# Reshaping an antibody Fv against a thioredoxin domain-containing protein

The target is a thioredoxin domain-containing protein from Microbacterium chengjingii.

Target sequence: MKLVLYTSAFCAPCAAARRAVADVQNLVPWVTSIERDVVAHETHAEADGISSTPTLLILSPSGREVFRAEGAPRTDQLLTAVALHRDAA

Starting Fv, numbered sequentially along each chain: VH: QVHLVQSGAEVKEPGSSVTVSCKASGGTFSKSIFSWVRQAPGQGLEWMGGILPAFGSATSAQRFQGRVTFTADESTTTVYMDLSSLRSDDTAVYYCAREAVLYERSRGFRLFSYFDSWGQGTLVTVSS VL: EIVMTQSPATLSLSSGERATLSCRASRSDINNVAWYQQKPGQAPRLLIYDISKRATGFSARFAGSGSGTEFTLTISSLQSEDSAIYYCQQASVGDPLTFGQGTKVEIK

Every structure and outcome here is a computed prediction, not a laboratory measurement.

## Trial 1: VH Ile33Leu + VH Tyr103Arg

VH Ile33 packs against target Asp76, and VH Tyr103 against target Phe67. Against the current lead, initially the starting Fv, this pair likely ties on binding. Leu33 keeps the Asp76 contact, as suits a similar hydrocarbon side chain, while Arg103 only grazes the target. Replacements carry forward only when they beat the lead, so both are dropped.

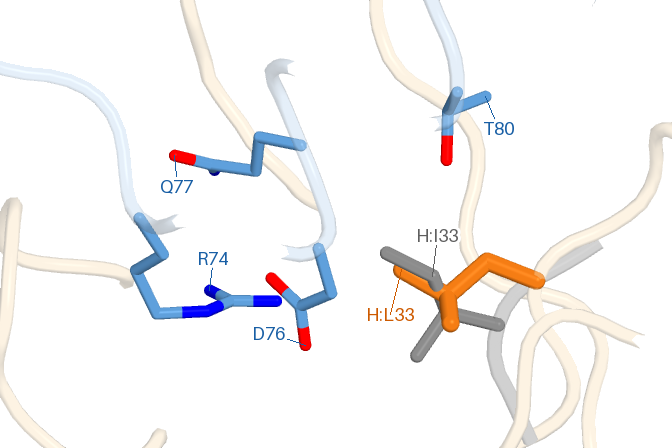
VH Ile33Leu, with the old side chain gray, the new one orange, and target Arg74, Asp76, Gln77 and Thr80 blue. The close-ups each come from a single predicted structure, whose polar contacts are dashed; the text counts only contacts that most of the models share.

## Trial 2: VH Ile33Asn + VL Leu97Gln

VH Ile33 rests on target Asp76, and VL Leu97 brushes target Arg74. With these replacements, binding probably deteriorates. No reliable pose emerges. Both put amides in place of hydrocarbon, which may be costly where water is excluded.

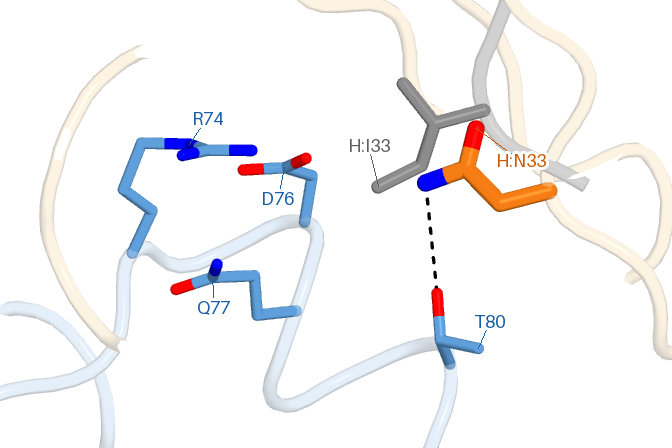
VH Ile33Asn near target Asp76 and Thr80.

## Trial 3: VH Leu52Ile + VL Leu97Asn

VH Leu52 packs against target Leu79, while VL Leu97 lies at the edge of target Arg74. Predicted binding is impaired, and the pose is uncertain. A second amide at VL 97 hints that polarity is unwelcome there, though neither is tested alone.

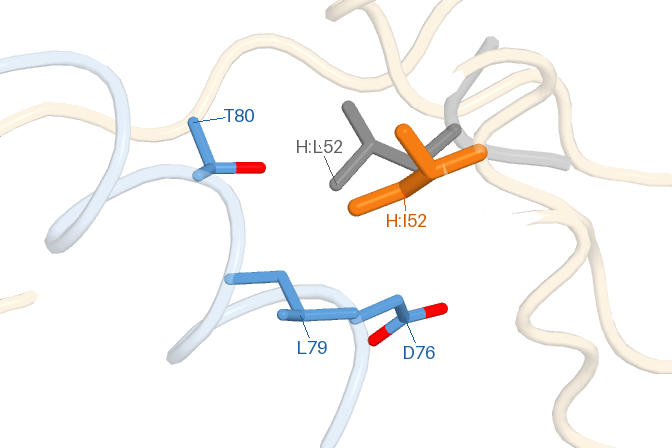
VH Leu52Ile near target Asp76, Leu79 and Thr80.

## Trial 4: VH Lys31Arg + VH Glu104Asp

VH Lys31 leans on target Ala83, and VH Glu104 makes no lasting contact. Next to the current lead, this variant is predicted to bind better, and it becomes the lead. The pose shifts, Arg31 only skims Ala83, and Asp104 still has no steady partner. Both charges are conserved, and the contacts do not explain the gain.

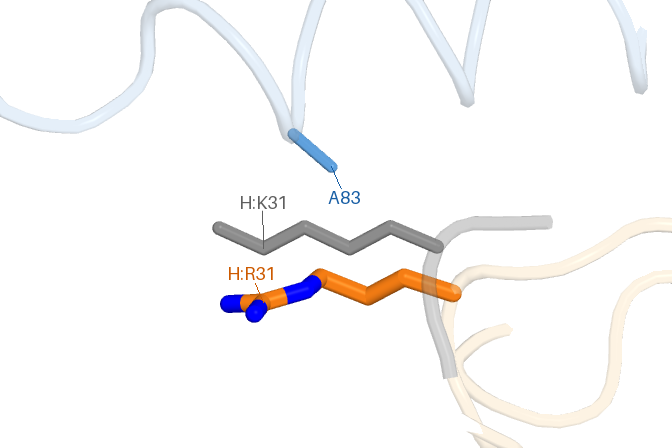
VH Lys31Arg beside target Ala83.

## Trial 5: VH Phe55Ile + VH Tyr103Phe

VH Phe55 covers target Val28, Leu79 and Ala83. VH Tyr103 packs against target Phe67 and Arg68 and hydrogen-bonds to the Arg68 backbone. Against the current lead, the pair likely loses heavily on binding. No dependable pose remains. Isoleucine may cover the hydrophobic patch poorly, and phenylalanine lacks tyrosine's hydrogen-bonding hydroxyl.

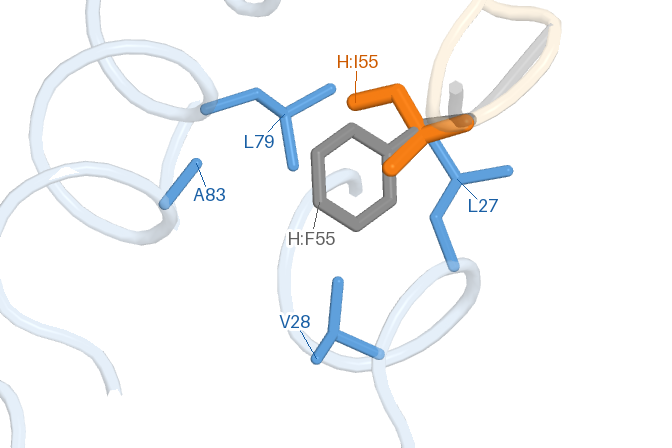
VH Phe55Ile, laid onto the earlier pose, with target Val28, Leu79 and Ala83.

## Trial 6: VH Leu52Glu + VH Ser57Pro

VH Leu52 contacts target Asp76 and Leu79, and VH Ser57 lightly touches both. Binding probably deteriorates sharply, with no clear pose. Glutamate would bring negative charge beside an aspartate and a leucine, and proline may distort CDR-H2.

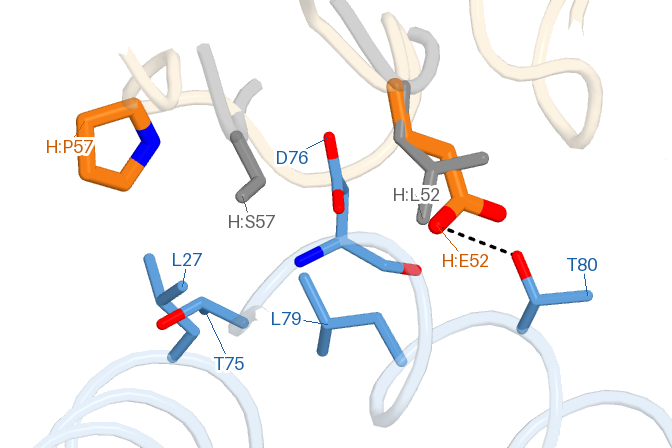
VH Leu52Glu + VH Ser57Pro near target Leu27, Asp76 and Leu79.

## Trial 7: VH Glu99Asp + VL Leu97Asp

VH Glu99 forms a salt bridge with target Arg74, which VL Leu97 grazes. Modelled binding is severely impaired, and the Fv cannot be placed reliably. The shorter Asp99 may not reach the arginine, while Asp97 again makes a nonpolar position polar.

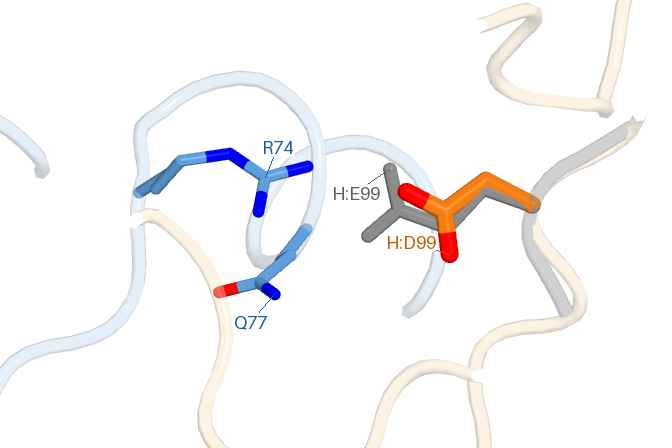
VH Glu99Asp, laid onto the earlier pose, with target Arg74 and Gln77.

## Trial 8: VH Ile33Val + VL Gly94Ser

VH Ile33 packs against target Asp76 and Gln77, and VL Gly94 shares a backbone hydrogen bond with target Ala72. The variant is expected to bind far worse than the current lead, and its pose is unresolved. Valine trims the packing surface, and serine may disfavor a backbone shape that glycine allows.

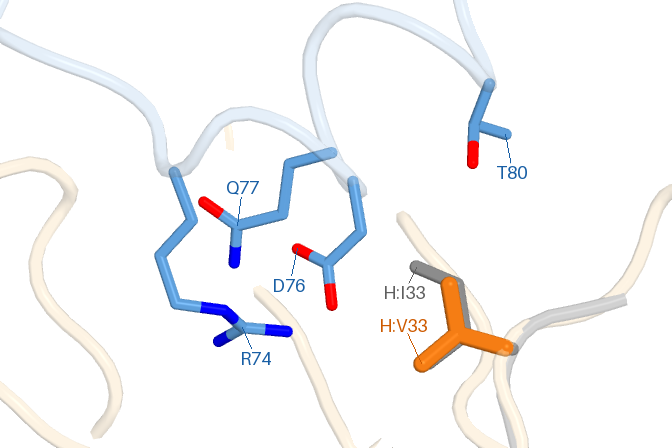
VH Ile33Val, laid onto the earlier pose, with target Asp76 and Gln77.

## Trial 9: VH Ser57Tyr + VH Thr59Ile

VH Ser57 skims target Leu27, Thr75, Asp76 and Leu79, and VH Thr59 skims target Arg74 and Asp76. Against the current lead, this pair likely loses on binding. No trustworthy pose appears. Larger, more hydrophobic side chains may crowd this partly polar edge.

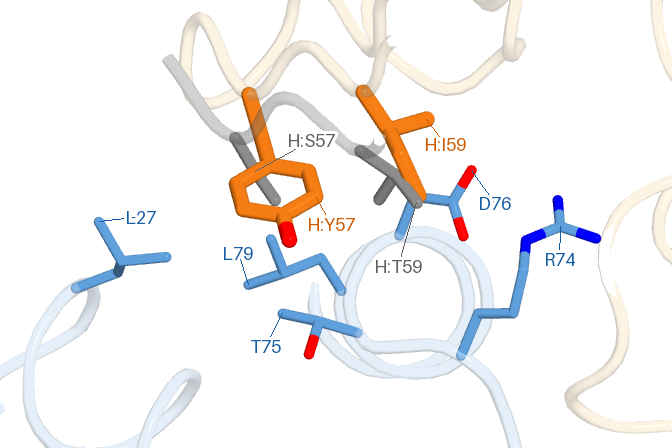
VH Ser57Tyr + VH Thr59Ile near target Thr75, Asp76 and Leu79.

## Trial 10: VH Ile33Pro + VL Val93Ile

VH Ile33 sits against target Asp76 and Gln77, and VL Val93 against target Pro73. Binding probably persists unchanged, so the lead stands. In a shifted pose, Pro33 meets target Thr80, Ile93 spans target Gly71 to Pro73, and VH Arg31 forms a salt bridge with target Asp87 but nears the like-charged Arg86. Gains and losses may cancel.

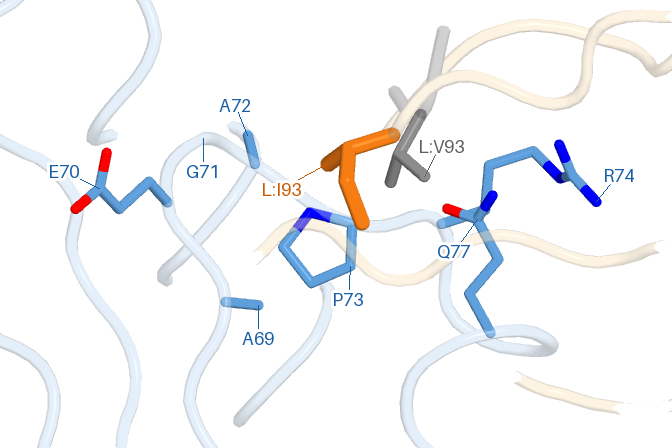
VL Val93Ile with target Gly71, Ala72 and Pro73.

## Trial 11: VH Ile33Leu + VH Arg110Tyr

VH Ile33 contacts target Asp76 and Gln77, while VH Arg110 just reaches target Glu70. Predicted binding is impaired. The pose moves, leaving Leu33 only brushing target Thr80 and Tyr110 brushing target Arg68. Since Leu33 appeared in an earlier tie, the lost positive charge near Glu70 is a plausible cause, though an unproven one.

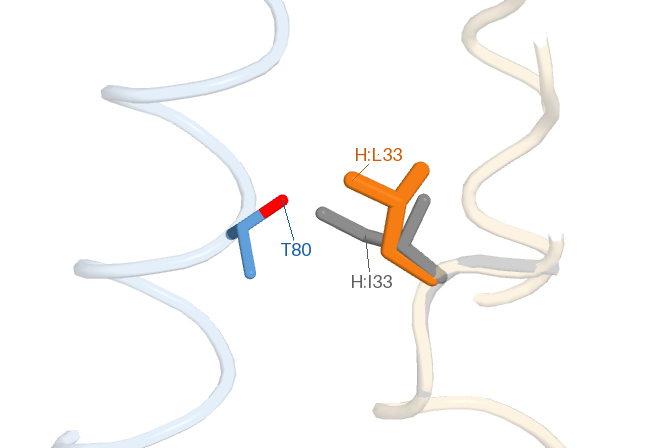
VH Ile33Leu by target Thr80, with the old binder laid onto the new pose.

## Trial 12: VL Ala91Leu + VL Asp95Pro

Neither VL Ala91 nor VL Asp95, both in CDR-L3, touches the target steadily. Next to the current lead, this variant is predicted to bind far better, and it takes over as lead.

The pose shifts, and the Leu91 backbone hydrogen-bonds to target Arg74, while Pro95 makes no steady contact. VH Arg31, Phe55 and Leu111 gain packing on target Leu84, Val82 and Pro73, respectively. Leucine's bulk and proline's rigidity may reshape the loop and seat the whole Fv more snugly, but their contributions cannot be separated.

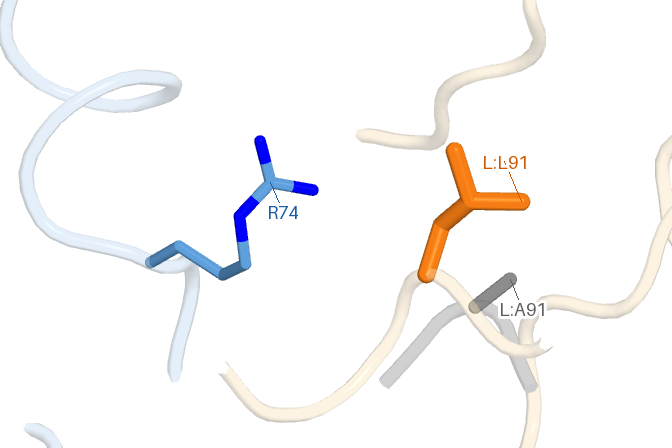
VL Ala91Leu by target Arg74, with the old binder laid onto the new pose.

## Trial 13: VH Ser113Ala + VL Gly94Ile

VH Ser113 hydrogen-bonds to target Gln77, and VL Gly94 grazes target Arg74. Against the current lead, the pair likely loses badly on binding. No convincing pose forms. Alanine removes the hydroxyl, and isoleucine may strain the loop, as suspected for serine at VL 94.

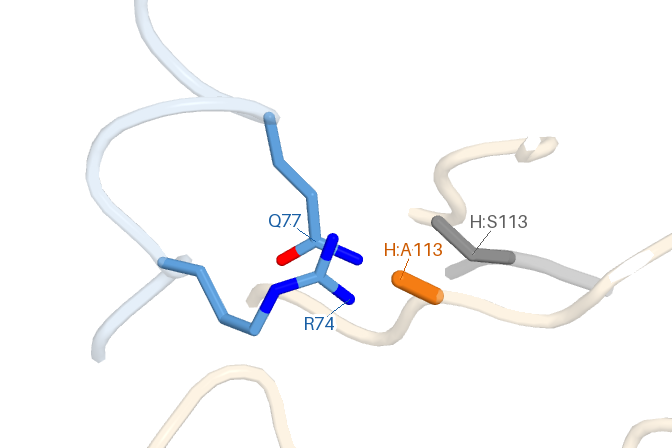
VH Ser113Ala, laid onto the earlier pose, with target Arg74 and Gln77.

## Trial 14: VH Phe109Pro + VL Asn32Leu

VH Phe109 packs against target Arg68 and Glu70 and shares a backbone hydrogen bond with Glu70. VL Asn32 brushes target Gln77. Binding probably deteriorates greatly. The Fv docks differently, with Pro109 on target Asn26 and Leu27, and Leu32 making no steady contact. Proline has no backbone NH, so it may break the pairing with the target strand.

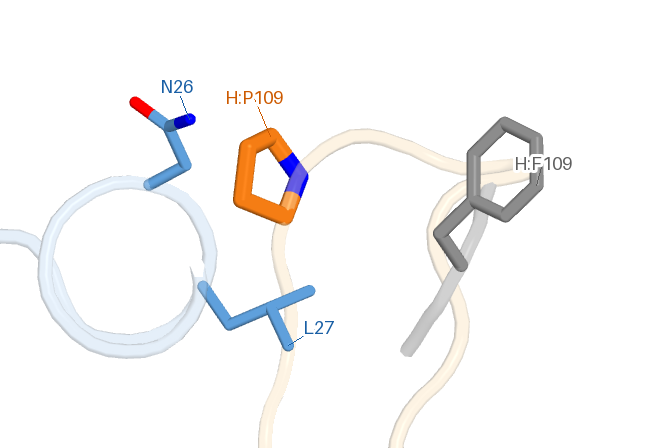
VH Phe109Pro by target Asn26 and Leu27, with the old binder laid onto the new pose.

## Trial 15: VH Leu52Ile + VL Val93Trp

VH Leu52 rests on target Leu79 and Thr80, and VL Val93 skims target Arg74. Predicted binding is preserved, and the lead stays. Ile52 packs against target Asp76 and Leu79, and Trp93 reaches target Ala16, perhaps offsetting several lost CDR-H3 contacts. Ile52 thus seems tolerable here, pointing tentatively to VL Asn97 for the loss in trial 3.

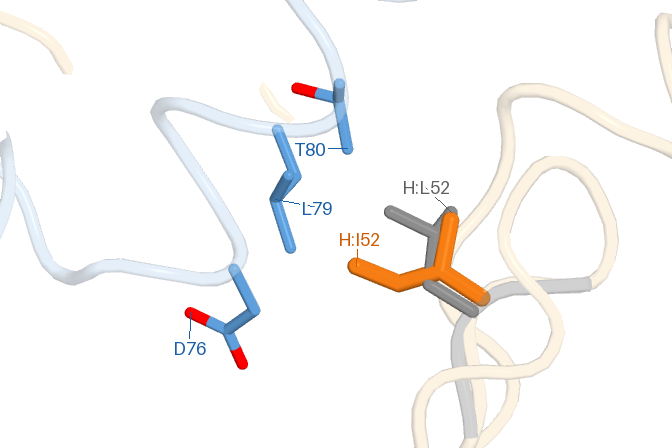
VH Leu52Ile with target Asp76, Leu79 and Thr80.

## Trial 16: VH Ile33Tyr + VH Phe109Gln

VH Ile33 contacts target Asp76 and Thr80, and VH Phe109 lies on target Arg68 and Glu70. The variant is expected to bind worse than the current lead. Tyr33 keeps only Asp76. Gln109 retains the Arg68 contact and the backbone bond to Glu70 but no longer packs on Glu70, and VH Tyr103 loses its hydrogen bond. Thinner packing may explain the decline.

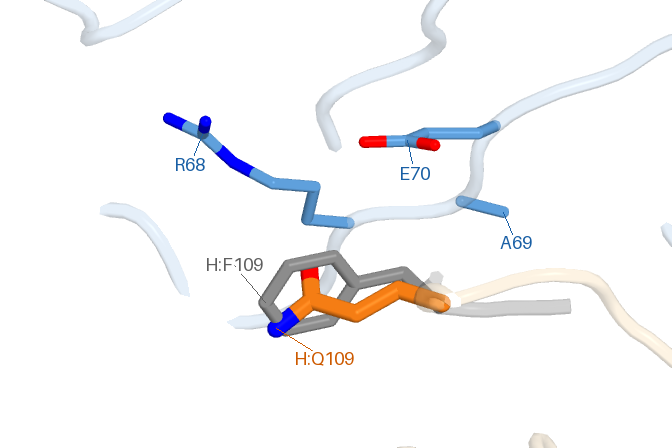
VH Phe109Gln with target Arg68, Ala69 and Glu70.

## Trial 17: VH Ile33Ser + VL Leu91Asp

VH Ile33 packs against target Asp76 and Thr80, and the VL Leu91 backbone bonds to target Arg74. Against the current lead, the pair likely loses by a wide margin on binding. The pose is undetermined. Both replacements remove hydrophobic bulk, which a negative charge near Arg74 apparently cannot make up for.

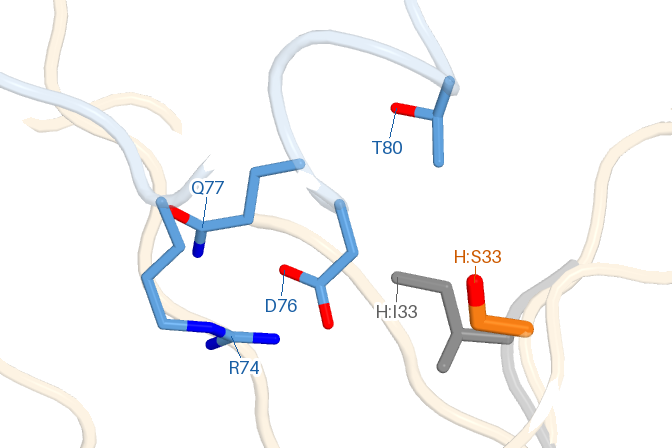
VH Ile33Ser, laid onto the earlier pose, with target Asp76 and Thr80.

## Trial 18: VH Ala54Gly + VL Leu91Arg

VH Ala54 lightly touches target Ala83, and VL Leu91 holds target Arg74 through its backbone. Binding probably deteriorates steeply. In a different pose, Gly54 has no steady contact, and Arg91 lies against target Arg86 and forms a salt bridge with target Asp87. Repulsion from Arg74 may drive the move, and glycine may loosen CDR-H2.

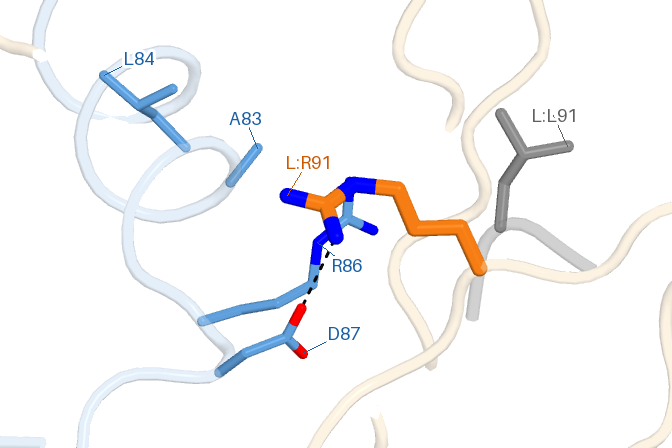
VL Leu91Arg by target Arg86 and Asp87, with the old binder laid onto the new pose.

## The resulting Fv

The best design, from trial 12, carries VH Lys31Arg + VH Glu104Asp + VL Ala91Leu + VL Asp95Pro. It is predicted to bind far better than the starting Fv, with a confidently modelled interface.

Final sequence: VH: QVHLVQSGAEVKEPGSSVTVSCKASGGTFSRSIFSWVRQAPGQGLEWMGGILPAFGSATSAQRFQGRVTFTADESTTTVYMDLSSLRSDDTAVYYCAREAVLYDRSRGFRLFSYFDSWGQGTLVTVSS VL: EIVMTQSPATLSLSSGERATLSCRASRSDINNVAWYQQKPGQAPRLLIYDISKRATGFSARFAGSGSGTEFTLTISSLQSEDSAIYYCQQLSVGPPLTFGQGTKVEIK

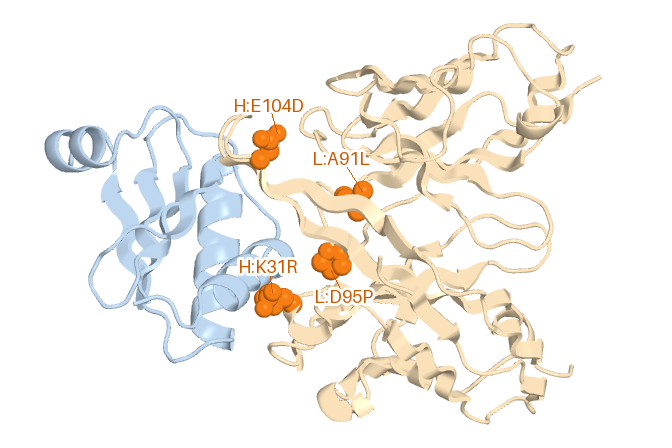
The final complex, with the target pale blue, the Fv pale orange and the changed side chains as orange spheres.

## What this target wants

Because every trial pairs replacements, single-position preferences are inferences. Along the target helix from Asp76 to Leu84, the predictions favor nonpolar packing: isoleucine at VH 33, leucine or isoleucine at VH 52, and phenylalanine at VH 55, with VH Arg31 over the helix end. On the target strand from Phe67 to Glu70, they favor VH Tyr103, Phe109 and Leu111, with the backbone bond to Glu70 intact. Target Arg74 is best served by VH Glu99 for charge, VL Leu97 for packing and the backbone of VL Leu91, introduced together with VL Pro95. Target Gln77 pairs with the hydroxyl of VH Ser113.

The predictions disfavor polar side chains at VH 33 and VL 97, charge at VH 52 or VL 91, proline at VH 57 or 109, and replacing VL Gly94. Positions without steady contacts still deserve attention, since the largest predicted gain comes from changing such a pair.